The target is a MoaD/ThiS family protein from Thermanaeromonas.

Target sequence: MSTLKVDVRLYATLSKYSPAGGESRSFTMEVERGTTLAQLYEILRIPPGEIKQAFINGRRVEEDYVLQDKDEIGVFPPVAGG

Starting nanobody, numbered sequentially along the chain: QVQLQESGGGLVQAGGSLRLSCAKSGRNFGVAVMGWFRQAPGKEREFVAAILLYQPIENYADSVKGRFTILRDKGMNTAYLQMNSLEPEDTAVYYCAARRDPYSYGDEWDFWGQGTQVTVSS

Folding the sequences together gives this model.
């Protein structure tokens, strides 16, 4: 099995980078095994300067984190909140 | 100018299935997303599903998750909405819509079809 599914929620101004934009800031995406958080940002075309921090399953992670199946990812801009 | 044309609407019994199509034509002004909205009589238009055209990443409204699937063709000129396990509450006019690249154009759904009626009888 070469792909996994992750759940992504883009907070505040980042919601425009979801497929639905502000209509739905949460979505599931398939990624290849070995995909890092940094690579997920590239897939979503989120500029590096717009991201402050990310949490996966409630724990803060860095961009080199390797995604795992069914990870629940929250991504926040420099000014937290919505 | 981008033009969107829906087809595939109709009458179906509860529990049934229906597949909508939306053909995109005209000059492509940076369209990055195609999607579906719906509007029942007397209600506000609501989001149903969206798909990024250059990377098939999907969004769904909670009310349709697990029942509806959005798809696109390889040429990225047609989006489909496969609707399964239909319920009377799914009765609405369904609109195809498109967004341009969010980095350059923000959060706006700039292009809309004229709608196709879906009626689910009990």
């Amino acid at each position: 099995m070469s792909t996994l599914k992750v759940d992504v929620r883009l907070y505040a101004t980042l919601s425009k980078y979801s497929p639905a934009g502000g209509e739905s800031r949460s979505f599931t995406m398939e990624v290849e095994r070995g995909t890092t958080l940094a690579q997920l940002y590239e897939i979503l075309r989120i500029p590096p300067g717009e991201i402050k921090q990310a949490f996966i399953n409630g724990r803060r992670v860095e961009e080199d984190y390797v995604l795992q199946d069914k990870d629940e990812i929250g991504v926040f801009p420099p000014v937290a909140g919505g | 100018q981008v033009q969107l044309q829906e087809s595939g609407g109709g009458l179906v019994q509860a529990g049934g299935s229906l597949r909508l199509s939306c053909a995109k034509s005209g000059r492509n002004f940076g369209v990055a997303v195609m999607g579906w909205f719906r509007q029942a009589p007397g209600k506000e238009r609501e989001f149903v599903a969206a798909i990024l055209l250059y990377q098939p990443i999907e969004n769904y409204a909670d009310s349709v998750k697990g029942r509806f699937t959005i798809l696109r063709d390889k040429g990225m000129n047609t989006a489909y909405l496969q609707m399964n396990s239909l319920e009377p509450e799914d009765t609405a006019v369904y609109y195809c819509a498109a967004r341009r690249d969010p980095y350059s154009y923000g959060d706006e759904w700039d292009f809309w079809g004229q709608g196709t009626q879906v009626t689910v009888s009990s």

All structures and binding outcomes here are computed predictions, not measurements.

## Mutant 1: A50G+Y54W

Put simply, A50G+Y54W is predicted to make this binder stick to the target far less tightly. In the parent, the starting nanobody, both positions lie in CDR2: A50 rests against the target's loop residues P19 and A20, and Y54 against its R45. The mutant cannot be placed reliably, so we must reason from the old contacts. Glycine removes a snug methyl group and loosens the backbone, while tryptophan adds bulk. Either could be responsible.

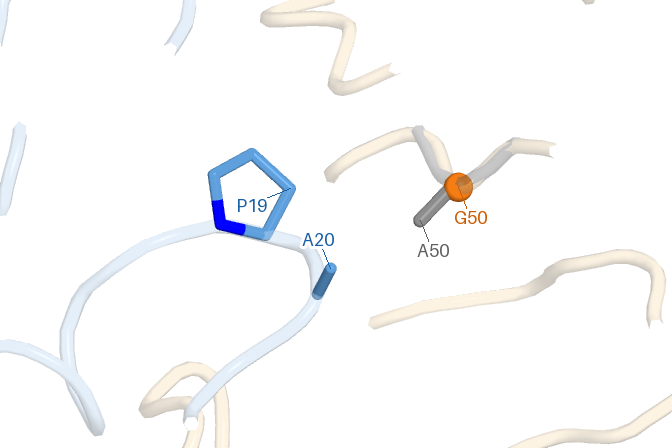
A50G on the parent's pose near target P19 and A20, with the old side chain gray, the new one orange and target residues blue. Dashes in these pictures mark polar contacts in a single prediction; the text follows the consensus of the predictions, so the two can differ.

## Mutant 2: A50Q+P102I

All told, the A50Q+P102I variant is expected to bind much more weakly, and its position on the target is uncertain. Glutamine puts a long polar chain where alanine fits against target P19 and A20. In CDR3, the parent's P102 lies against the target's helical K16 and Y17. Isoleucine keeps the nonpolar character but lacks the ring that restrains the backbone, so crowding and a looser loop are both plausible causes.

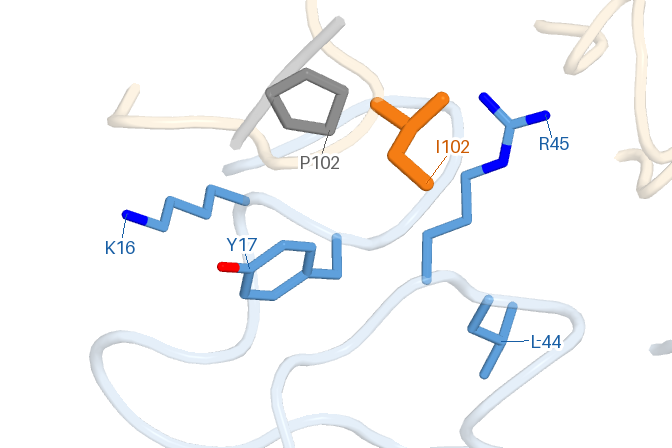
P102I on the parent's pose, with target K16, Y17, L44 and R45.

## Mutant 3: R99S+P102Y

For this binder, R99S+P102Y severely hinders predicted binding, leaving no dependable model of the complex. The parent's R99, in CDR3, hydrogen-bonds to the backbone of target K16, S18 and P19. Arginine suits this job because its broad tip can donate to several carbonyls at once, and serine is probably too short to substitute. Tyrosine also replaces the compact P102, so the blame cannot be apportioned.

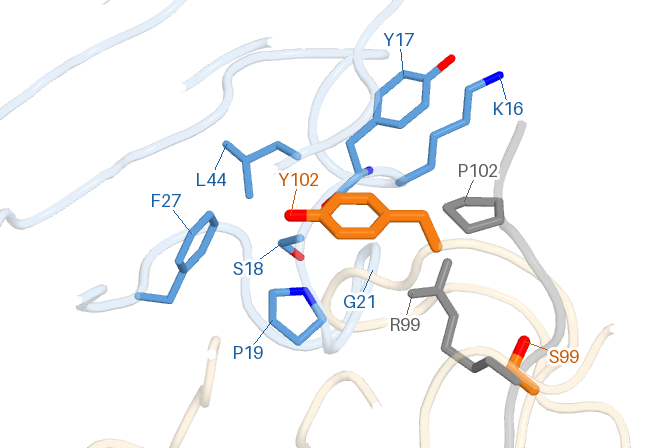
R99S+P102Y on the parent's pose, with target K16, Y17, S18 and P19.

## Mutant 4: Q55L+I57L

Q55L+I57L is likely a major setback, with no convincing bound arrangement. In the parent's CDR2, Q55 touches target I43, while I57 nestles against a hydrophobic patch formed by target P19 and the strand residues F27 and M29. Leucine looks reasonable for both on polarity alone. However, it branches farther from the backbone than isoleucine and lacks glutamine's amide, so shape or lost polarity may matter.

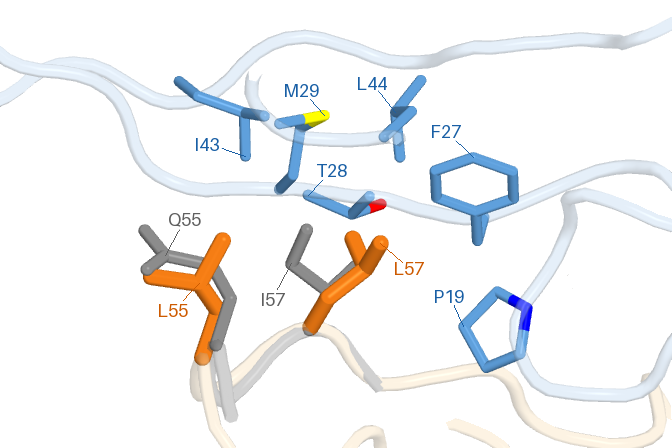
Q55L+I57L on the parent's pose, with target P19, F27, M29 and I43.

## Mutant 5: D107Q

Now, when it comes to D107Q, predicted binding gets worse. The parent's D107, in CDR3, contacts target K16 and G21 and hydrogen-bonds to the backbone of G22. Glutamine keeps only the K16 contact, and the binder's P102 loses its own contact with that lysine. Elsewhere, binder N59 gains a hydrogen bond to target S24, and binder D101 a salt bridge to target R45, but these apparently do not compensate. A short, negatively charged side chain seems better suited to this spot.

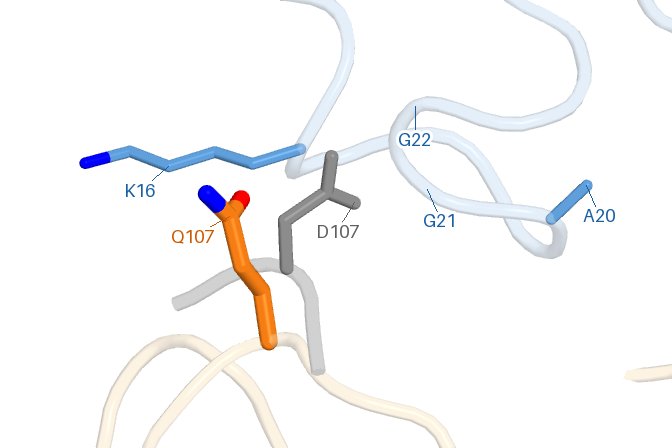
D107Q beside target K16, A20, G21 and G22.

## Mutant 6: D107L

Put simply, D107L should make this binder stick far less tightly, and the prediction no longer settles on a binding mode. Leucine is close to aspartate in shape but has neither its charge nor its hydrogen-bonding oxygens. Together with the glutamine result, this suggests that the target's K16 and exposed loop backbone favor a polar partner, preferably an acidic one.

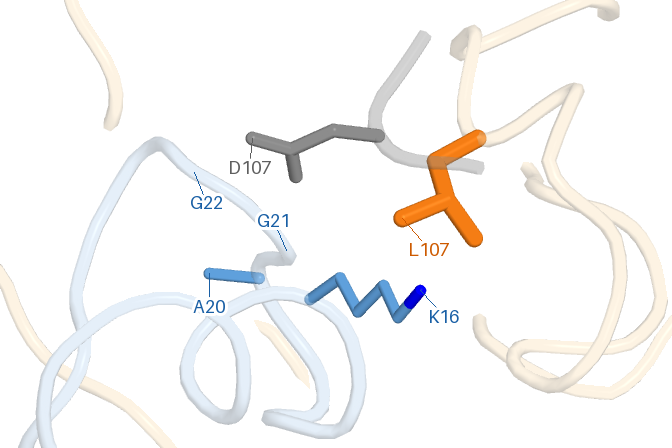
D107L beside target K16, A20, G21 and G22.

## Mutant 7: Y54V+I57N

All told, the Y54V+I57N variant binds much more weakly in the prediction, and its contacts cannot be trusted. Valine shortens the side chain that meets target R45, while asparagine brings an amide to the patch of target P19, F27 and M29. Burying a polar group against nonpolar residues is usually costly, which makes I57N a suspect, although this pair cannot establish that.

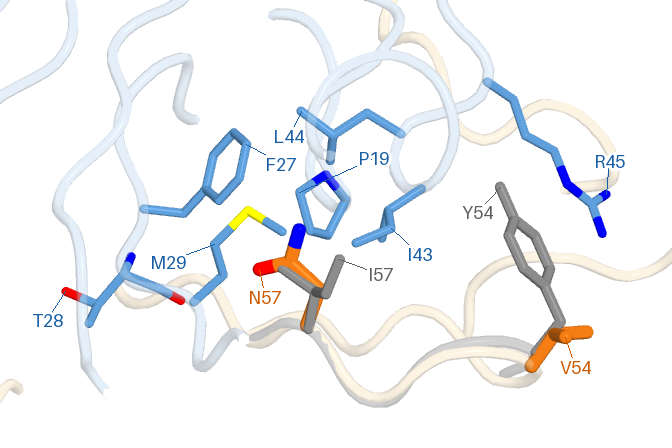
Y54V+I57N on the parent's pose, with target P19, F27, M29 and R45.

## Mutant 8: I57W+D107Y

For this binder, I57W+D107Y is predicted to hinder binding greatly, and no credible complex emerges. Tryptophan is hydrophobic but may be too large for isoleucine's place against target P19, F27 and M29. Tyrosine, meanwhile, removes the aspartate beside target K16. Since other replacements of D107 are harmful alone, this result says little about position 57 itself.

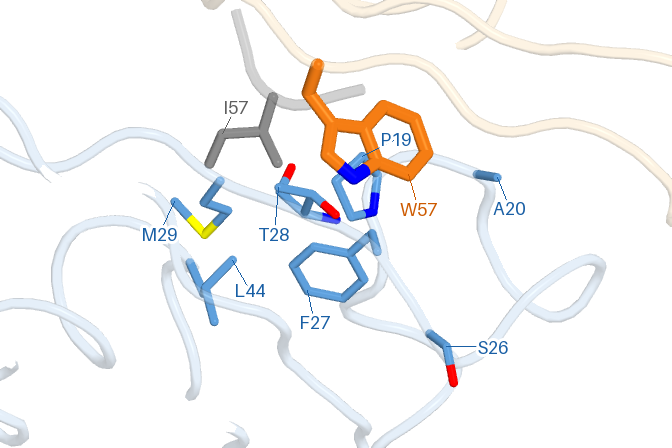
I57W near target P19, F27 and M29.

## Mutant 9: V33A+Y54L

V33A+Y54L is likely an improvement, and this mutant becomes the parent. In CDR1, V33 presses against target P19, whereas alanine only grazes it. Leucine at 54 preserves the contact with target R45, so an aromatic ring seems unnecessary there.

The hydrogen bonds shift too. Binder Y103 gains one to the backbone of target R45, and binder W109 one to the backbone of target A20. Binder N59 trades its bond to the A20 backbone for one to target S24. Smaller side chains may let the surfaces settle together better, though neither mutation can be credited separately.

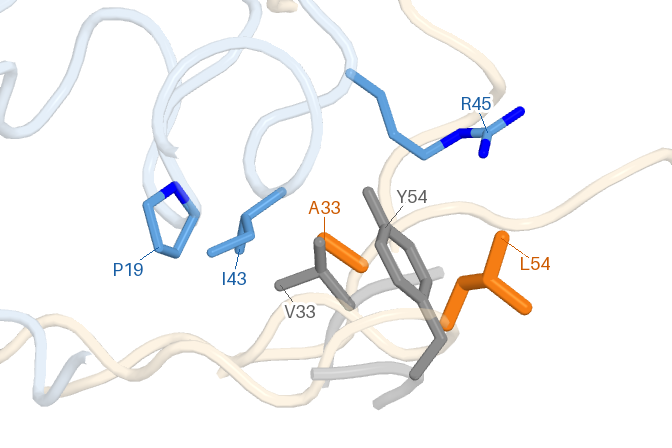
V33A+Y54L with target P19, I43 and R45.

## Mutant 10: Q55I+R99I

Now, when it comes to Q55I+R99I, modelled binding gets far worse, with no well-defined placement on the target. Q55 only brushes target I43 in the new parent, but R99 still bonds to the backbone of target K16, S18 and P19. Isoleucine's side chain cannot hydrogen-bond, so losing the arginine is the more obvious explanation, though Q55I may contribute.

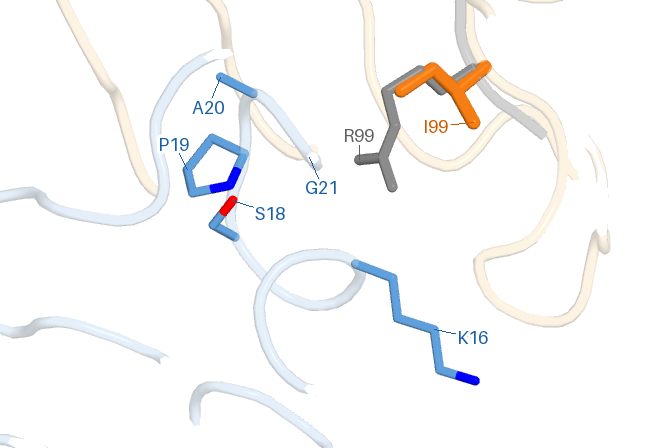
R99I on the parent's pose, with target K16, S18, P19, A20 and G21.

## Mutant 11: L54V+E58T

Put simply, L54V+E58T is expected to make this binder stick more tightly, and both mutations are carried forward. Valine has a lighter contact with target R45 than leucine does. At CDR2 position 58, threonine skims target P19, F27 and T28, just as glutamate does. These contacts do not explain the gain. They do show that valine can be accommodated at 54, which strengthens the suspicion against I57N in mutant 7.

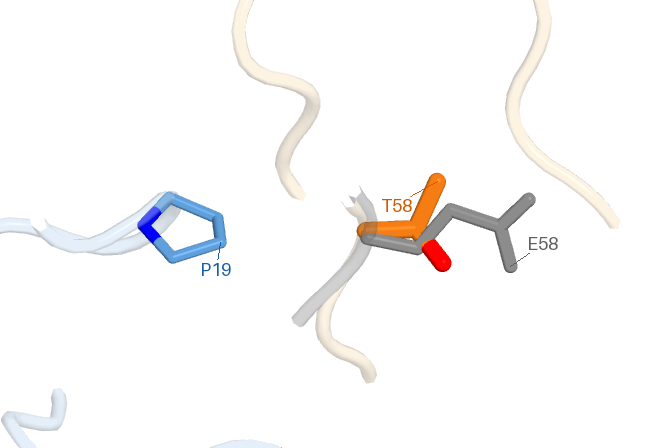
E58T near target P19.

## Mutant 12: W109I

All told, the W109I variant is computed to bind far more weakly, and where it sits becomes unclear. The parent's W109, in CDR3, lies against target A20 and hydrogen-bonds to its backbone. Tryptophan offers a broad flat surface and a ring NH together, while isoleucine offers neither. Because this is a lone mutation, we can infer that hydrophobicity by itself is not enough here.

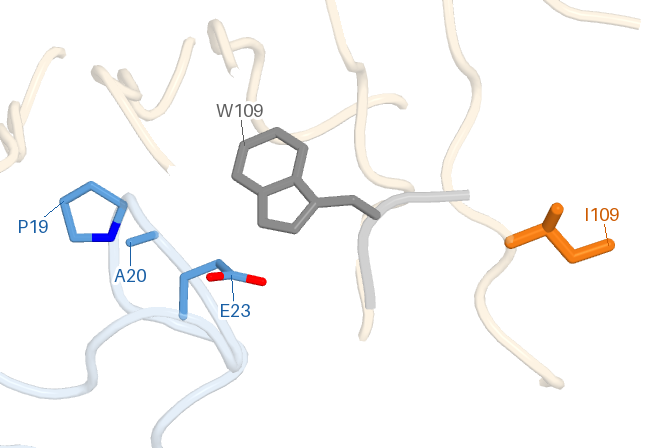
W109I on the parent's pose, with target P19, A20 and E23.

## Mutant 13: L52P

For this binder, L52P strongly hinders predicted binding. In CDR2, leucine touches target S18 and P19, but proline reaches only P19. The losses spread further: binder Q55 leaves target I43, binder R99 loses contact with target G21, and binder D107 loses a hydrogen bond to target S15 that this parent makes. Proline lacks a backbone NH and restricts the chain, so it may distort CDR2 and shift the whole fit.

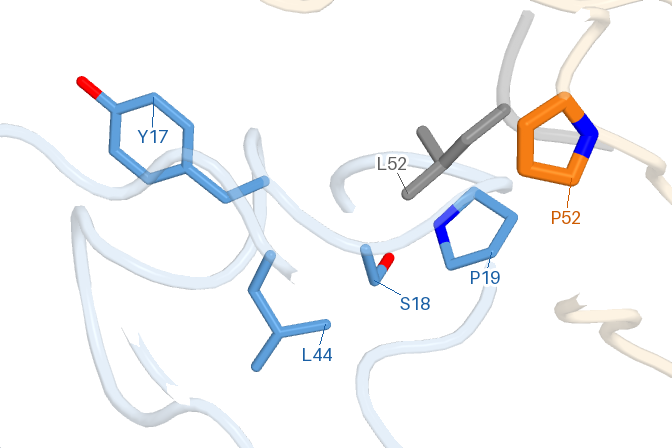
L52P with target Y17, S18, P19 and L44.

## Mutant 14: R99N+P102W

R99N+P102W is likely a large setback, and the complex is too uncertain to inspect. Asparagine can donate hydrogen bonds but probably cannot span the backbone of target K16, S18 and P19 as arginine does. Tryptophan may crowd target K16 and Y17, where this parent's P102 fits closely and bonds to K16 through its own backbone. Again, the effects cannot be separated.

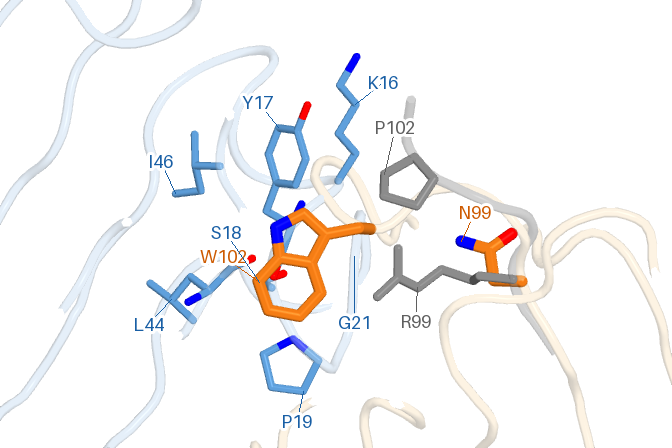
R99N+P102W on the parent's pose, with target K16, Y17, S18, P19 and G21.

## Mutant 15: N59H

Now, when it comes to N59H, predicted binding gets better, giving a new parent. At the end of CDR2, asparagine contacts target P19 and F27 and hydrogen-bonds to S24 and the backbone of S26. Histidine retains all of this and also sits closely against S24. Its ring plausibly supplies more surface while preserving the polar interactions where the target's loop runs into a strand.

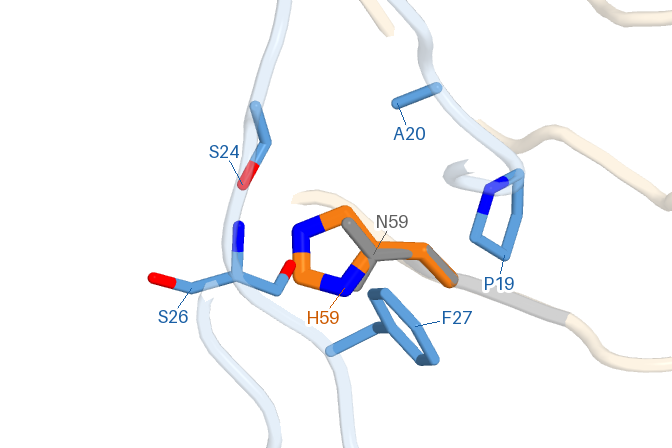
N59H with target P19, A20, S24, S26 and F27.

## Mutant 16: L52Y+P102F

Put simply, L52Y+P102F is predicted to make this binder stick much less tightly, with no trustworthy bound structure. Aromatic rings replace leucine against target S18 and P19, and proline against target K16 and Y17. Either ring might overfill its space, and losing proline may also loosen CDR3.

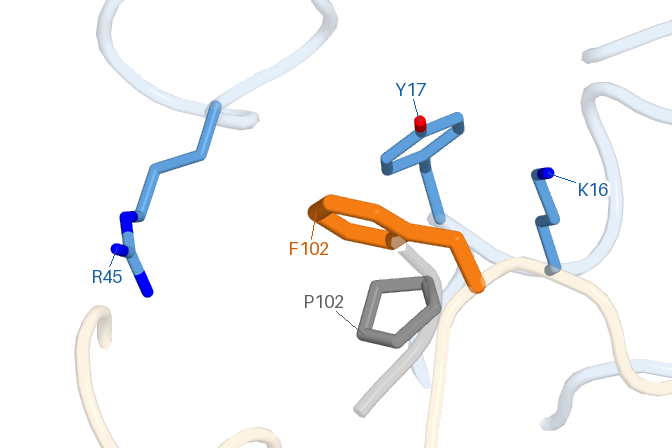
P102F on the parent's pose, with target K16, Y17 and R45.

## The resulting design

The best design is mutant 15, which carries V33A+Y54V+E58T+N59H relative to the start. It is predicted to bind far better than the starting nanobody, with a confidently modelled interface.

Final sequence: QVQLQESGGGLVQAGGSLRLSCAKSGRNFGVAAMGWFRQAPGKEREFVAAILLVQPITHYADSVKGRFTILRDKGMNTAYLQMNSLEPEDTAVYYCAARRDPYSYGDEWDFWGQGTQVTVSS

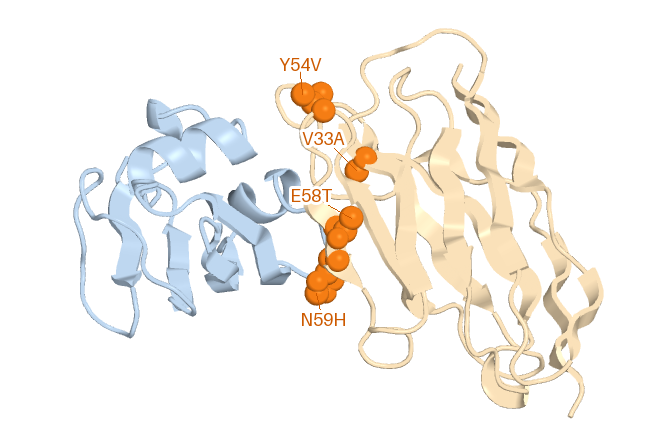
The whole final complex, with the target pale blue, the binder pale orange and side chains that differ from the start as orange spheres.

The predictions favor a binder that surrounds the target's S18–S24 loop with nonpolar surface and hydrogen-bonds to its exposed backbone. Binder A50, L52 and I57 cradle target P19, with I57 extending to F27 and M29. The framework's F37 and F47 meet target E23, and binder Y103 touches target Y17 and P47 while bonding to the R45 backbone, although these three aromatics are never varied.

Single mutations give the clearest preferences: a short acid at binder position 107 beside target K16, tryptophan at 109 against target A20, leucine over proline at 52, and histidine over asparagine at 59 beside target S24 and S26. Paired mutations suggest, less firmly, keeping small A50, aliphatic I57, the long hydrogen-bond donor R99 and rigid P102, while positions 33 and 54 accept smaller side chains. The predictions argue against adding bulk at the close contacts, placing proline at 52, or trading side chains that bond to the target's backbone for purely hydrophobic ones.